Target, a SEFIR domain-containing protein from Actinophytocola: MRVFVSYARRSGRHLRQVREFCEFLLTLHIDIRFDEFAGLERRDWSLWSIREVLAADFVLVIASTAYRARAEEVLPAGSGDGVPGEAAFLRDRLAYDRATWQRKILPVVLPGGRVDEIPLFLTPYSSTRYEVTAFTPDGAALLLAALGLVTGST

Starting binder, a 90-residue minibinder: SKKEFKKELKKFIKVLKEVRKELGGEVDKEIKEALKEVRKFKGSEKYIKYTTRRIKDTLKDEELDEEEKKEEVKKALNFLIKIVKLLRAQ

The predicted pose of the binder on its target:
């Protein structure tokens, strides 16, 4: 099972938390697609991330203030750039094929995170939010069950 | 490959020497265990490369104090130990 992790790379503390989360999932034999494991240069990320999102069985969207702000910044006013990043792509896929992508995209709230950091385009699916309280099988039990995993909870 | 494993192991050892130089011997236990485990399993080069990069970035991170750097290096080495053991058991 292949799982892609979509997150906003804004703060060192958040990056370290996402890294620990991905390392935890990797130790459960989940094929985690995390950019740091891939060792990519920054300029290669957009093509790589699109390919990984399309090939993944699940896409984890890591809720954060930065991620939500980026997802809501799909307004080109003042930017001059095209639509950035994975959030815009995921929103486009949900608009195009809701049934497929609604099941594939899992909003994740890490320890210390807030449910209101989930991007607005995902909030109509609040019943699919996955709160992780610790990087243990028990602390991630809801997420692991959604991934179809049987874990050795103690 | 064997050639890629040796390349990444050399880089890893170089970074570990820098850890001892900058942070002292507090991480030596984890260093010894990590080296022991990676030498047993040539298929670990991907995670050796990952861990080398993570430690290099930690040492250069000006937002972390010395104690925080020690803790992050320990976490990186403990992850490497765990994943190498896991992959070898498969």

The site is mostly helical. It includes the target's charged R16, R19, E20, E23 and E36, along with L26, T27, F37 and the loop residues H29 and F34. The binder faces it with helices 3 and 4 and the loop between them.

Every structure and binding effect described here is computed, not measured. Each step makes substitutions in the parent, the best binder so far.

## Step 1: Helices 2, 3 and 4

What does I31M+K49R+L86I do? Binder L86, in helix 4, rests against target T27 and H29, while I31 and K49 have no lasting target contact.

Prediction: Modelled binding gets stronger, and this becomes the parent. I86 keeps the same partners, and M31 and R49 stay off the interface. Isoleucine's branching may fit better, but the contacts do not explain the gain.

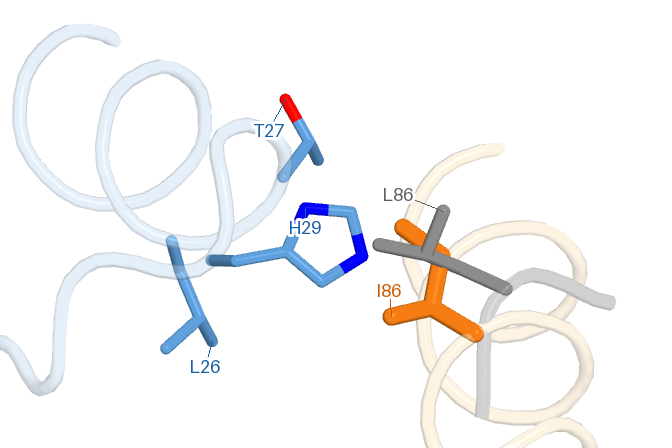
L86I beside target L26, T27 and H29, with the old side chain gray, the new one orange and target residues blue. The close-ups each come from a single predicted structure, whose polar contacts are dashed; the text counts only contacts that most of the models share.

## Step 2: Positions 46, 50 and 82

How does K46M+Y50W+K82R fare? In binder helix 3, K46 touches target F37, and Y50 hydrogen-bonds to target E23 while contacting E36 and F37. Binder K82 meets target T27.

Prediction: Computed affinity decreases sharply, and no reliable pose emerges. Tryptophan is bulkier than tyrosine and lacks its hydroxyl, a plausible cause, though the other substitutions may contribute.

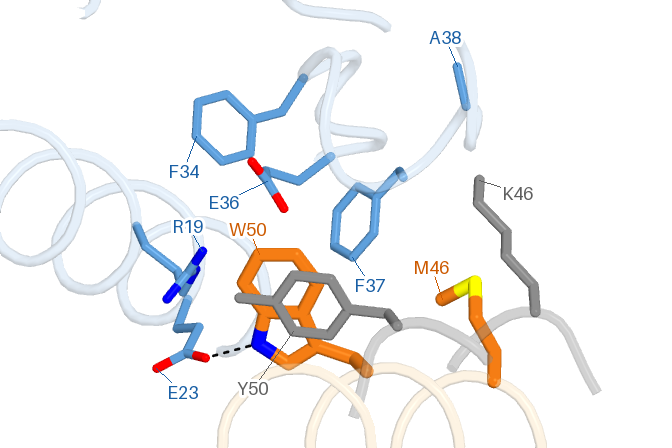
Y50W and K46M near target R19, E23, F34, E36 and F37.

## Step 3: Positions 48 and 72

What follows from I48V+E72Q? Binder E72, in helix 4, lies against target R16 and near the like-charged E20. Binder I48 has no stable target partner.

Prediction: The pair is predicted to boost binding and is carried forward. Q72 hydrogen-bonds to target E20, while V48 remains out of contact. The neutral amide probably turns repulsion into attraction, although it is not tested alone.

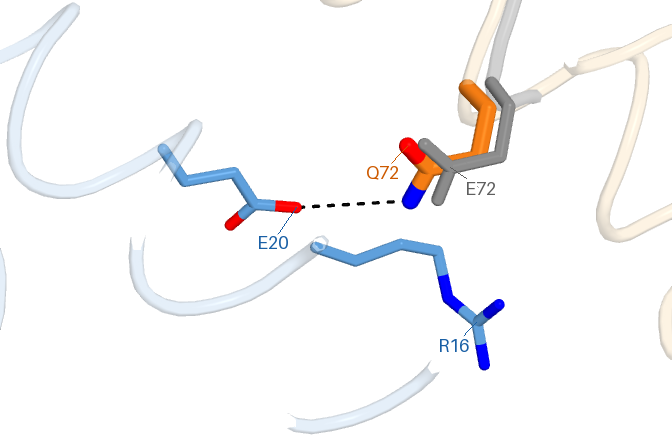
E72Q with target R16 and E20.

## Step 4: Positions 54, 63 and 79

What about R54N+E63Y+F79L? Binder R54 forms a salt bridge with target E23 and sits against the positive R19. The binder's loop residue E63 pairs with target R16, and its F79 covers target E23, L26, T27 and F37.

Prediction: The modelled interaction gets much weaker, with no dependable placement. Losing both charge pairs and a broad aromatic surface could account for this, in unknown shares.

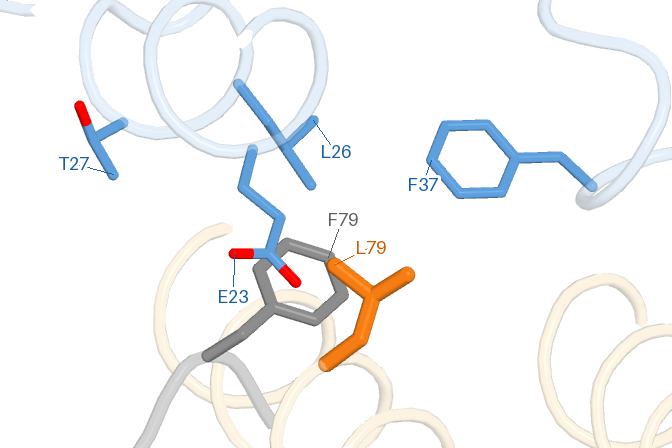
F79L facing target E23, L26, T27 and F37.

## Step 5: Positions 50, 54 and 75

Where does Y50R+R54M+K75E lead? Binder Y50 hydrogen-bonds to target E23 and touches R19, E36 and F37. Binder R54 and K75 form salt bridges with target E23 and E20, respectively.

Prediction: Expected affinity decreases steeply, and the pose is uncertain. Methionine cannot pair with an acid, E75 would likely repel target E20, and R50 would bring positive charge near target R19.

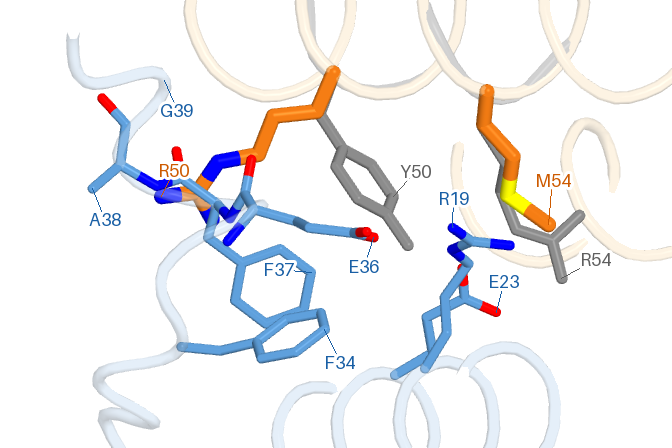
Y50R and R54M laid onto the parent's pose, near target R19, E23, E36 and F37.

## Step 6: Positions 13 and 53

What is the effect of I13V+R53N? Neither binder I13, in helix 1, nor R53, in helix 3, touches the target consistently.

Prediction: Predicted affinity increases, giving a new parent. The new residues also stay clear of the target, but other contacts change. Binder Y50 reaches target F34, D57 forms a salt bridge with target R19, and Q72 meets target R16. Binder R54 no longer crowds the target's R19. Removing a positive charge may let helix 3 settle closer to this arginine.

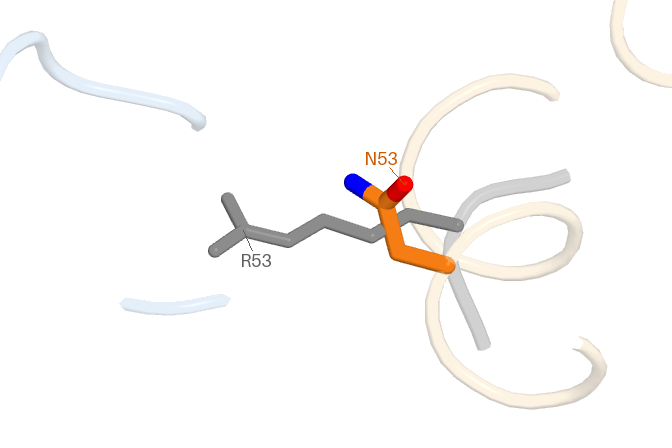
R53N, with no target residue close enough to draw.

## Step 7: The connecting loop

Does E62D+D65N matter? Both residues lie in the binder loop between helices 3 and 4, without persistent target contacts.

Prediction: Modelled binding is about the same, so the parent stays. D62 and N65 find no partners either, which probably explains why a shorter acid and a lost charge are tolerated.

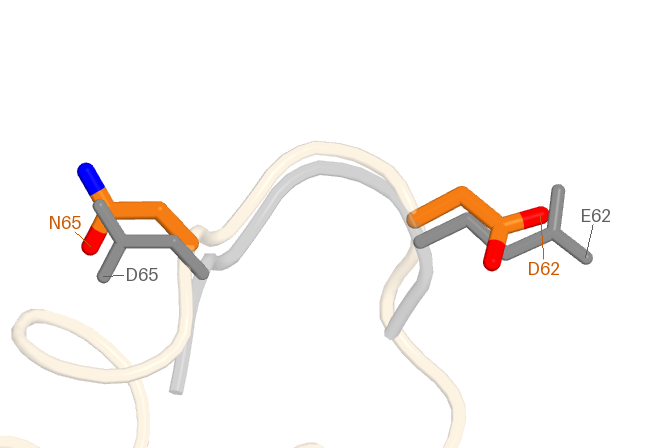
E62D and D65N, with no target residue near enough to show.

## Step 8: Helix 1

What happens with K6E+V13I? Binder K6 and V13 are both off the interface, and V13I restores the starting residue.

Prediction: Computed affinity hardly moves, and the parent is retained. Neither new residue engages the target. This suggests that R53N mattered more in step 6, though K6E complicates the comparison.

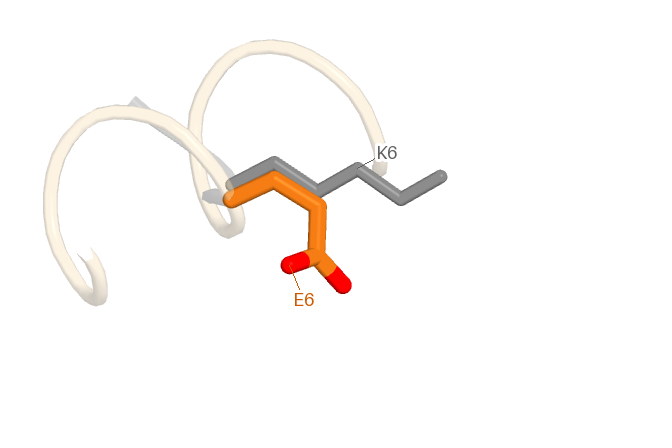
K6E, with no target residue in drawing range.

## Step 9: Positions 64 and 79

How does the binder respond to L64Y+F79H? Its loop residue L64 leans on target R16, and F79 spans target E23, L26, T27 and F37.

Prediction: The pair is predicted to diminish binding greatly, leaving no trustworthy pose. Histidine is smaller and more polar than phenylalanine, likely a poor match for target L26 and F37. The larger Y64 may also interfere.

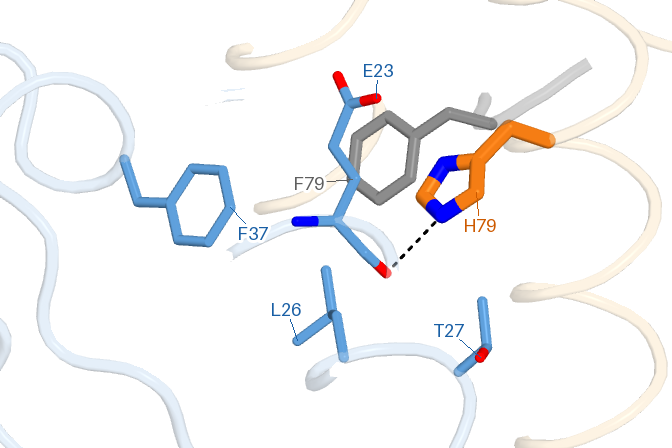
F79H near target E23, L26, T27 and F37.

## Step 10: Positions 57 and 86

What comes of D57W+I86H? Binder D57, in helix 3, pairs with target R19, and I86 contacts target T27 and H29.

Prediction: The modelled interaction gets far weaker. W57 touches target E36 instead of R19, and H86 hydrogen-bonds to target H29 but leaves T27. Contacts from binder Y47 to target F37, Y50 to F34 and Q72 to R16 disappear, and binder R54 again approaches target R19. The new hydrogen bond apparently cannot offset the lost salt bridge and packing.

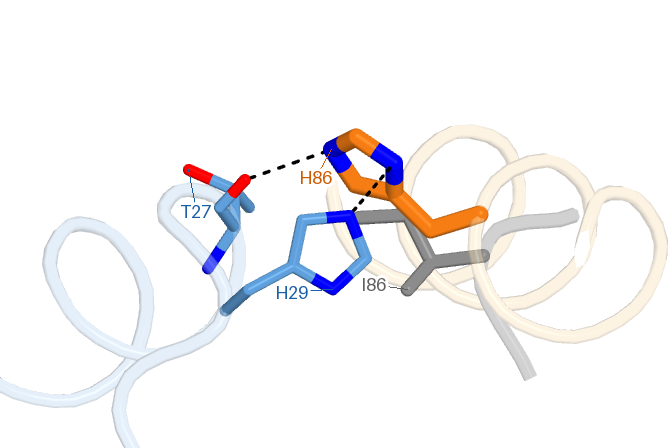
I86H with target T27 and H29.

## Step 11: Positions 46 and 79

What does K46W+F79H bring? Binder K46 and F79 both touch target F37, and F79 also meets E23, L26 and T27.

Prediction: Predicted affinity decreases drastically, and the binder cannot be placed with confidence. F79H recurs from step 9, which points toward the polar ring, but bulky W46 could be costly too.

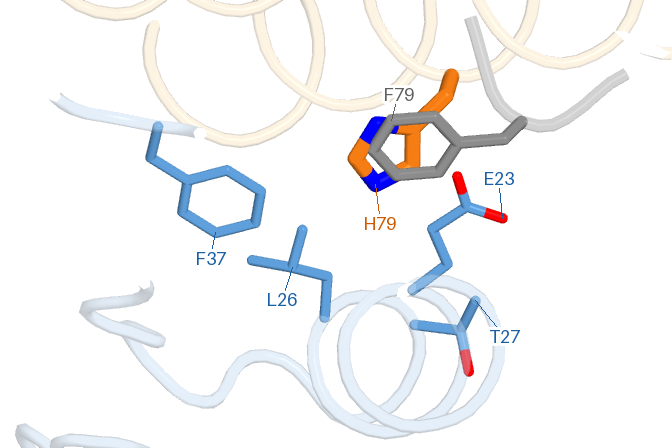
F79H shown against target E23, L26, T27 and F37.

## Step 12: Positions 50, 63 and 79

How does Y50R+E63R+F79Y compare? Binder Y50 hydrogen-bonds to target E23 and lies against F34, E36 and F37. Binder E63 now only grazes target G12, R13 and R16, while F79 keeps its patch around target L26.

Prediction: Computed binding gets much weaker, without a settled pose. Both new arginines would sit near target arginines, inviting repulsion, and Y79 adds a hydroxyl to a largely nonpolar contact.

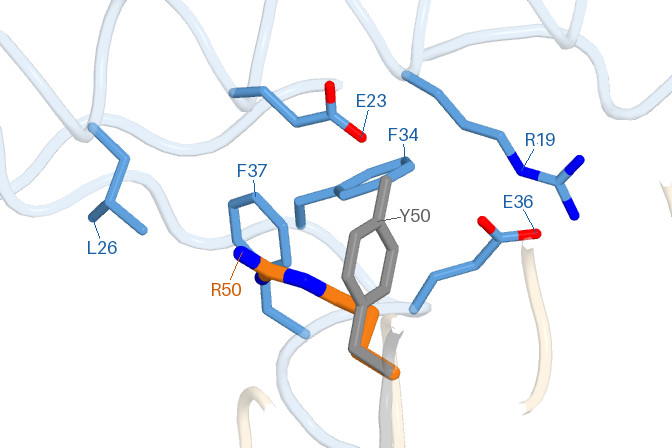
Y50R laid onto the parent's pose, among target R19, E23, F34, E36 and F37.

## Step 13: Helix 4 and the terminus

What results from Q72L+F79Y+Q90G? Binder Q72 hydrogen-bonds to target E20 and touches R16. Binder F79 contacts target E23, L26, T27 and F37, and the terminal Q90 brushes target H29.

Prediction: Expected affinity decreases markedly. L72 loses the hydrogen bond and scarcely reaches target R16, and G90 has no steady partner. Y79 hydrogen-bonds to target E20 and gains F24, keeping E23 and T27 but abandoning L26 and F37. Its hydroxyl may draw the ring away from the hydrophobic patch.

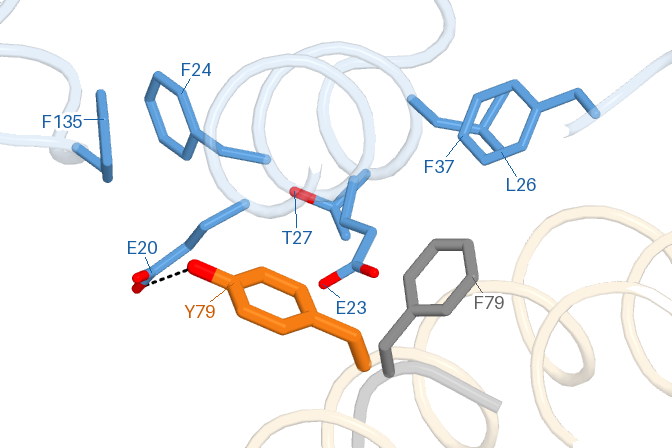
F79Y among target E20, E23, F24, L26, T27 and F37.

## Step 14: Positions 50 and 75

What does Y50A+K75E change? Binder Y50 links target E23 with F34, E36 and F37, and binder K75 forms a salt bridge with target E20.

Prediction: These substitutions are predicted to diminish binding severely, and no convincing pose remains. Alanine offers neither ring nor hydroxyl, and E75 would set one acid against another. Either could be responsible.

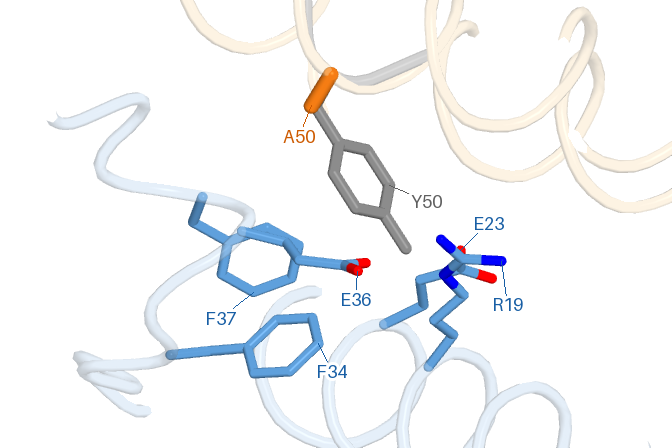
Y50A laid onto the parent's pose, near target R19, E23, F34, E36 and F37.

## Step 15: Positions 54 and 64

And R54M+L64Q? Binder R54 makes a salt bridge with target E23, and binder L64 rests on target R16.

Prediction: Modelled affinity decreases by a wide margin. M54 touches target R19 instead of E23, and Q64 loses contact. Binder D61 and Q72 both let go of target R16, and binder Y50 leaves target F34. The original pair probably helps hold neighboring contacts in place.

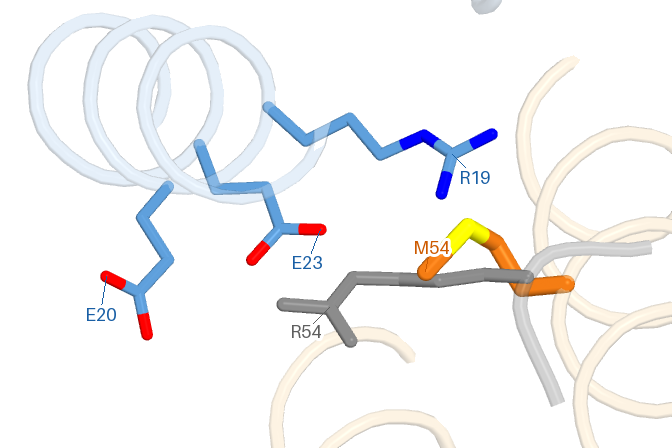
R54M beside target R19, E20 and E23.

## Step 16: Positions 15, 41 and 51

What is the outcome of V15A+F41S+T51V? These binder residues lie in helix 1, a loop and helix 3, all without sustained target contact.

Prediction: Predicted binding is essentially unchanged, and the parent stands. The replacements remain off the interface. Binder K46 loses target F37, suggesting that this contact is dispensable.

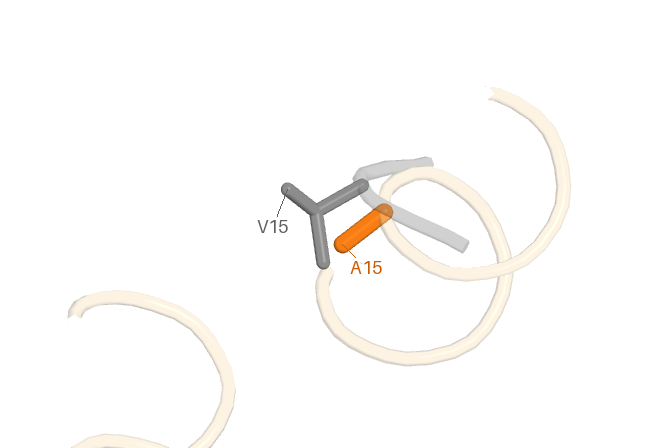
V15A, with no target residue close enough to appear.

## Step 17: Helix 3

What does Y47D+R54L do? Binder Y47 lies against target L26 and F37, and binder R54 pairs with target E23.

Prediction: The computed interaction gets far weaker, with no well-defined pose. Aspartate would put a charge against hydrophobic residues, and leucine cannot form the salt bridge. Both plausibly contribute.

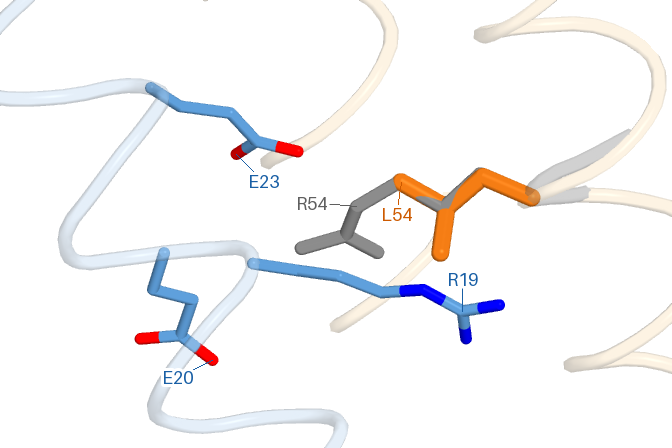
R54L laid onto the parent's pose, near target R19, E20 and E23.

## What the target wants

The best binder comes from step 6 and carries I13V+I31M+I48V+K49R+R53N+E72Q+L86I. Its interface is confidently modelled, and its predicted binding is much stronger than at the start.

Final sequence: SKKEFKKELKKFVKVLKEVRKELGGEVDKEMKEALKEVRKFKGSEKYVRYTTNRIKDTLKDEELDEEEKKEQVKKALNFLIKIVKILRAQ

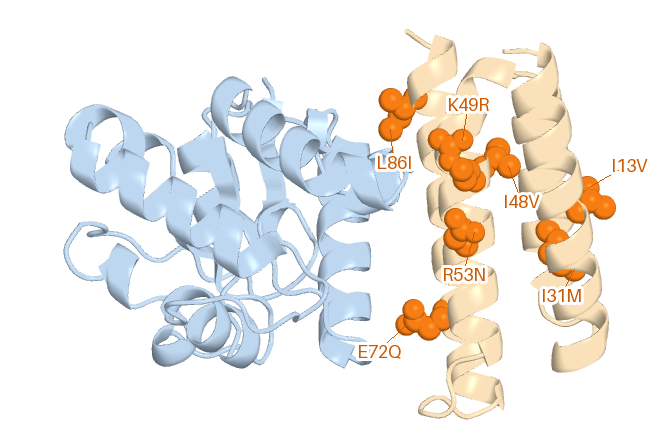
The final complex, with the target pale blue, the binder pale orange and side chains that differ from the start as orange spheres.

The predictions favor nonpolar packing on target L26, T27 and F37, supplied by binder Y47, F79, I83 and I86. They favor tyrosine at binder position 50, whose ring meets target F34 and F37 while the side chain hydrogen-bonds to E23.

Around this packing, they favor matched charges: binder R54 with target E23, K75 with E20, D57 with R19 and D61 with R16. Binder L64 adds packing against target R16, a neutral amide at binder position 72 suits target E20, and an uncharged residue appears preferable at binder position 53.

Because substitutions always come in groups, each preference is an inference. The predictions argue against replacing binder Y50, R54 or F79, even with a similar ring at 50 or 79. They also discourage acids facing target E20, extra positive charge near target R16 and R19, and polar replacements on the hydrophobic patch.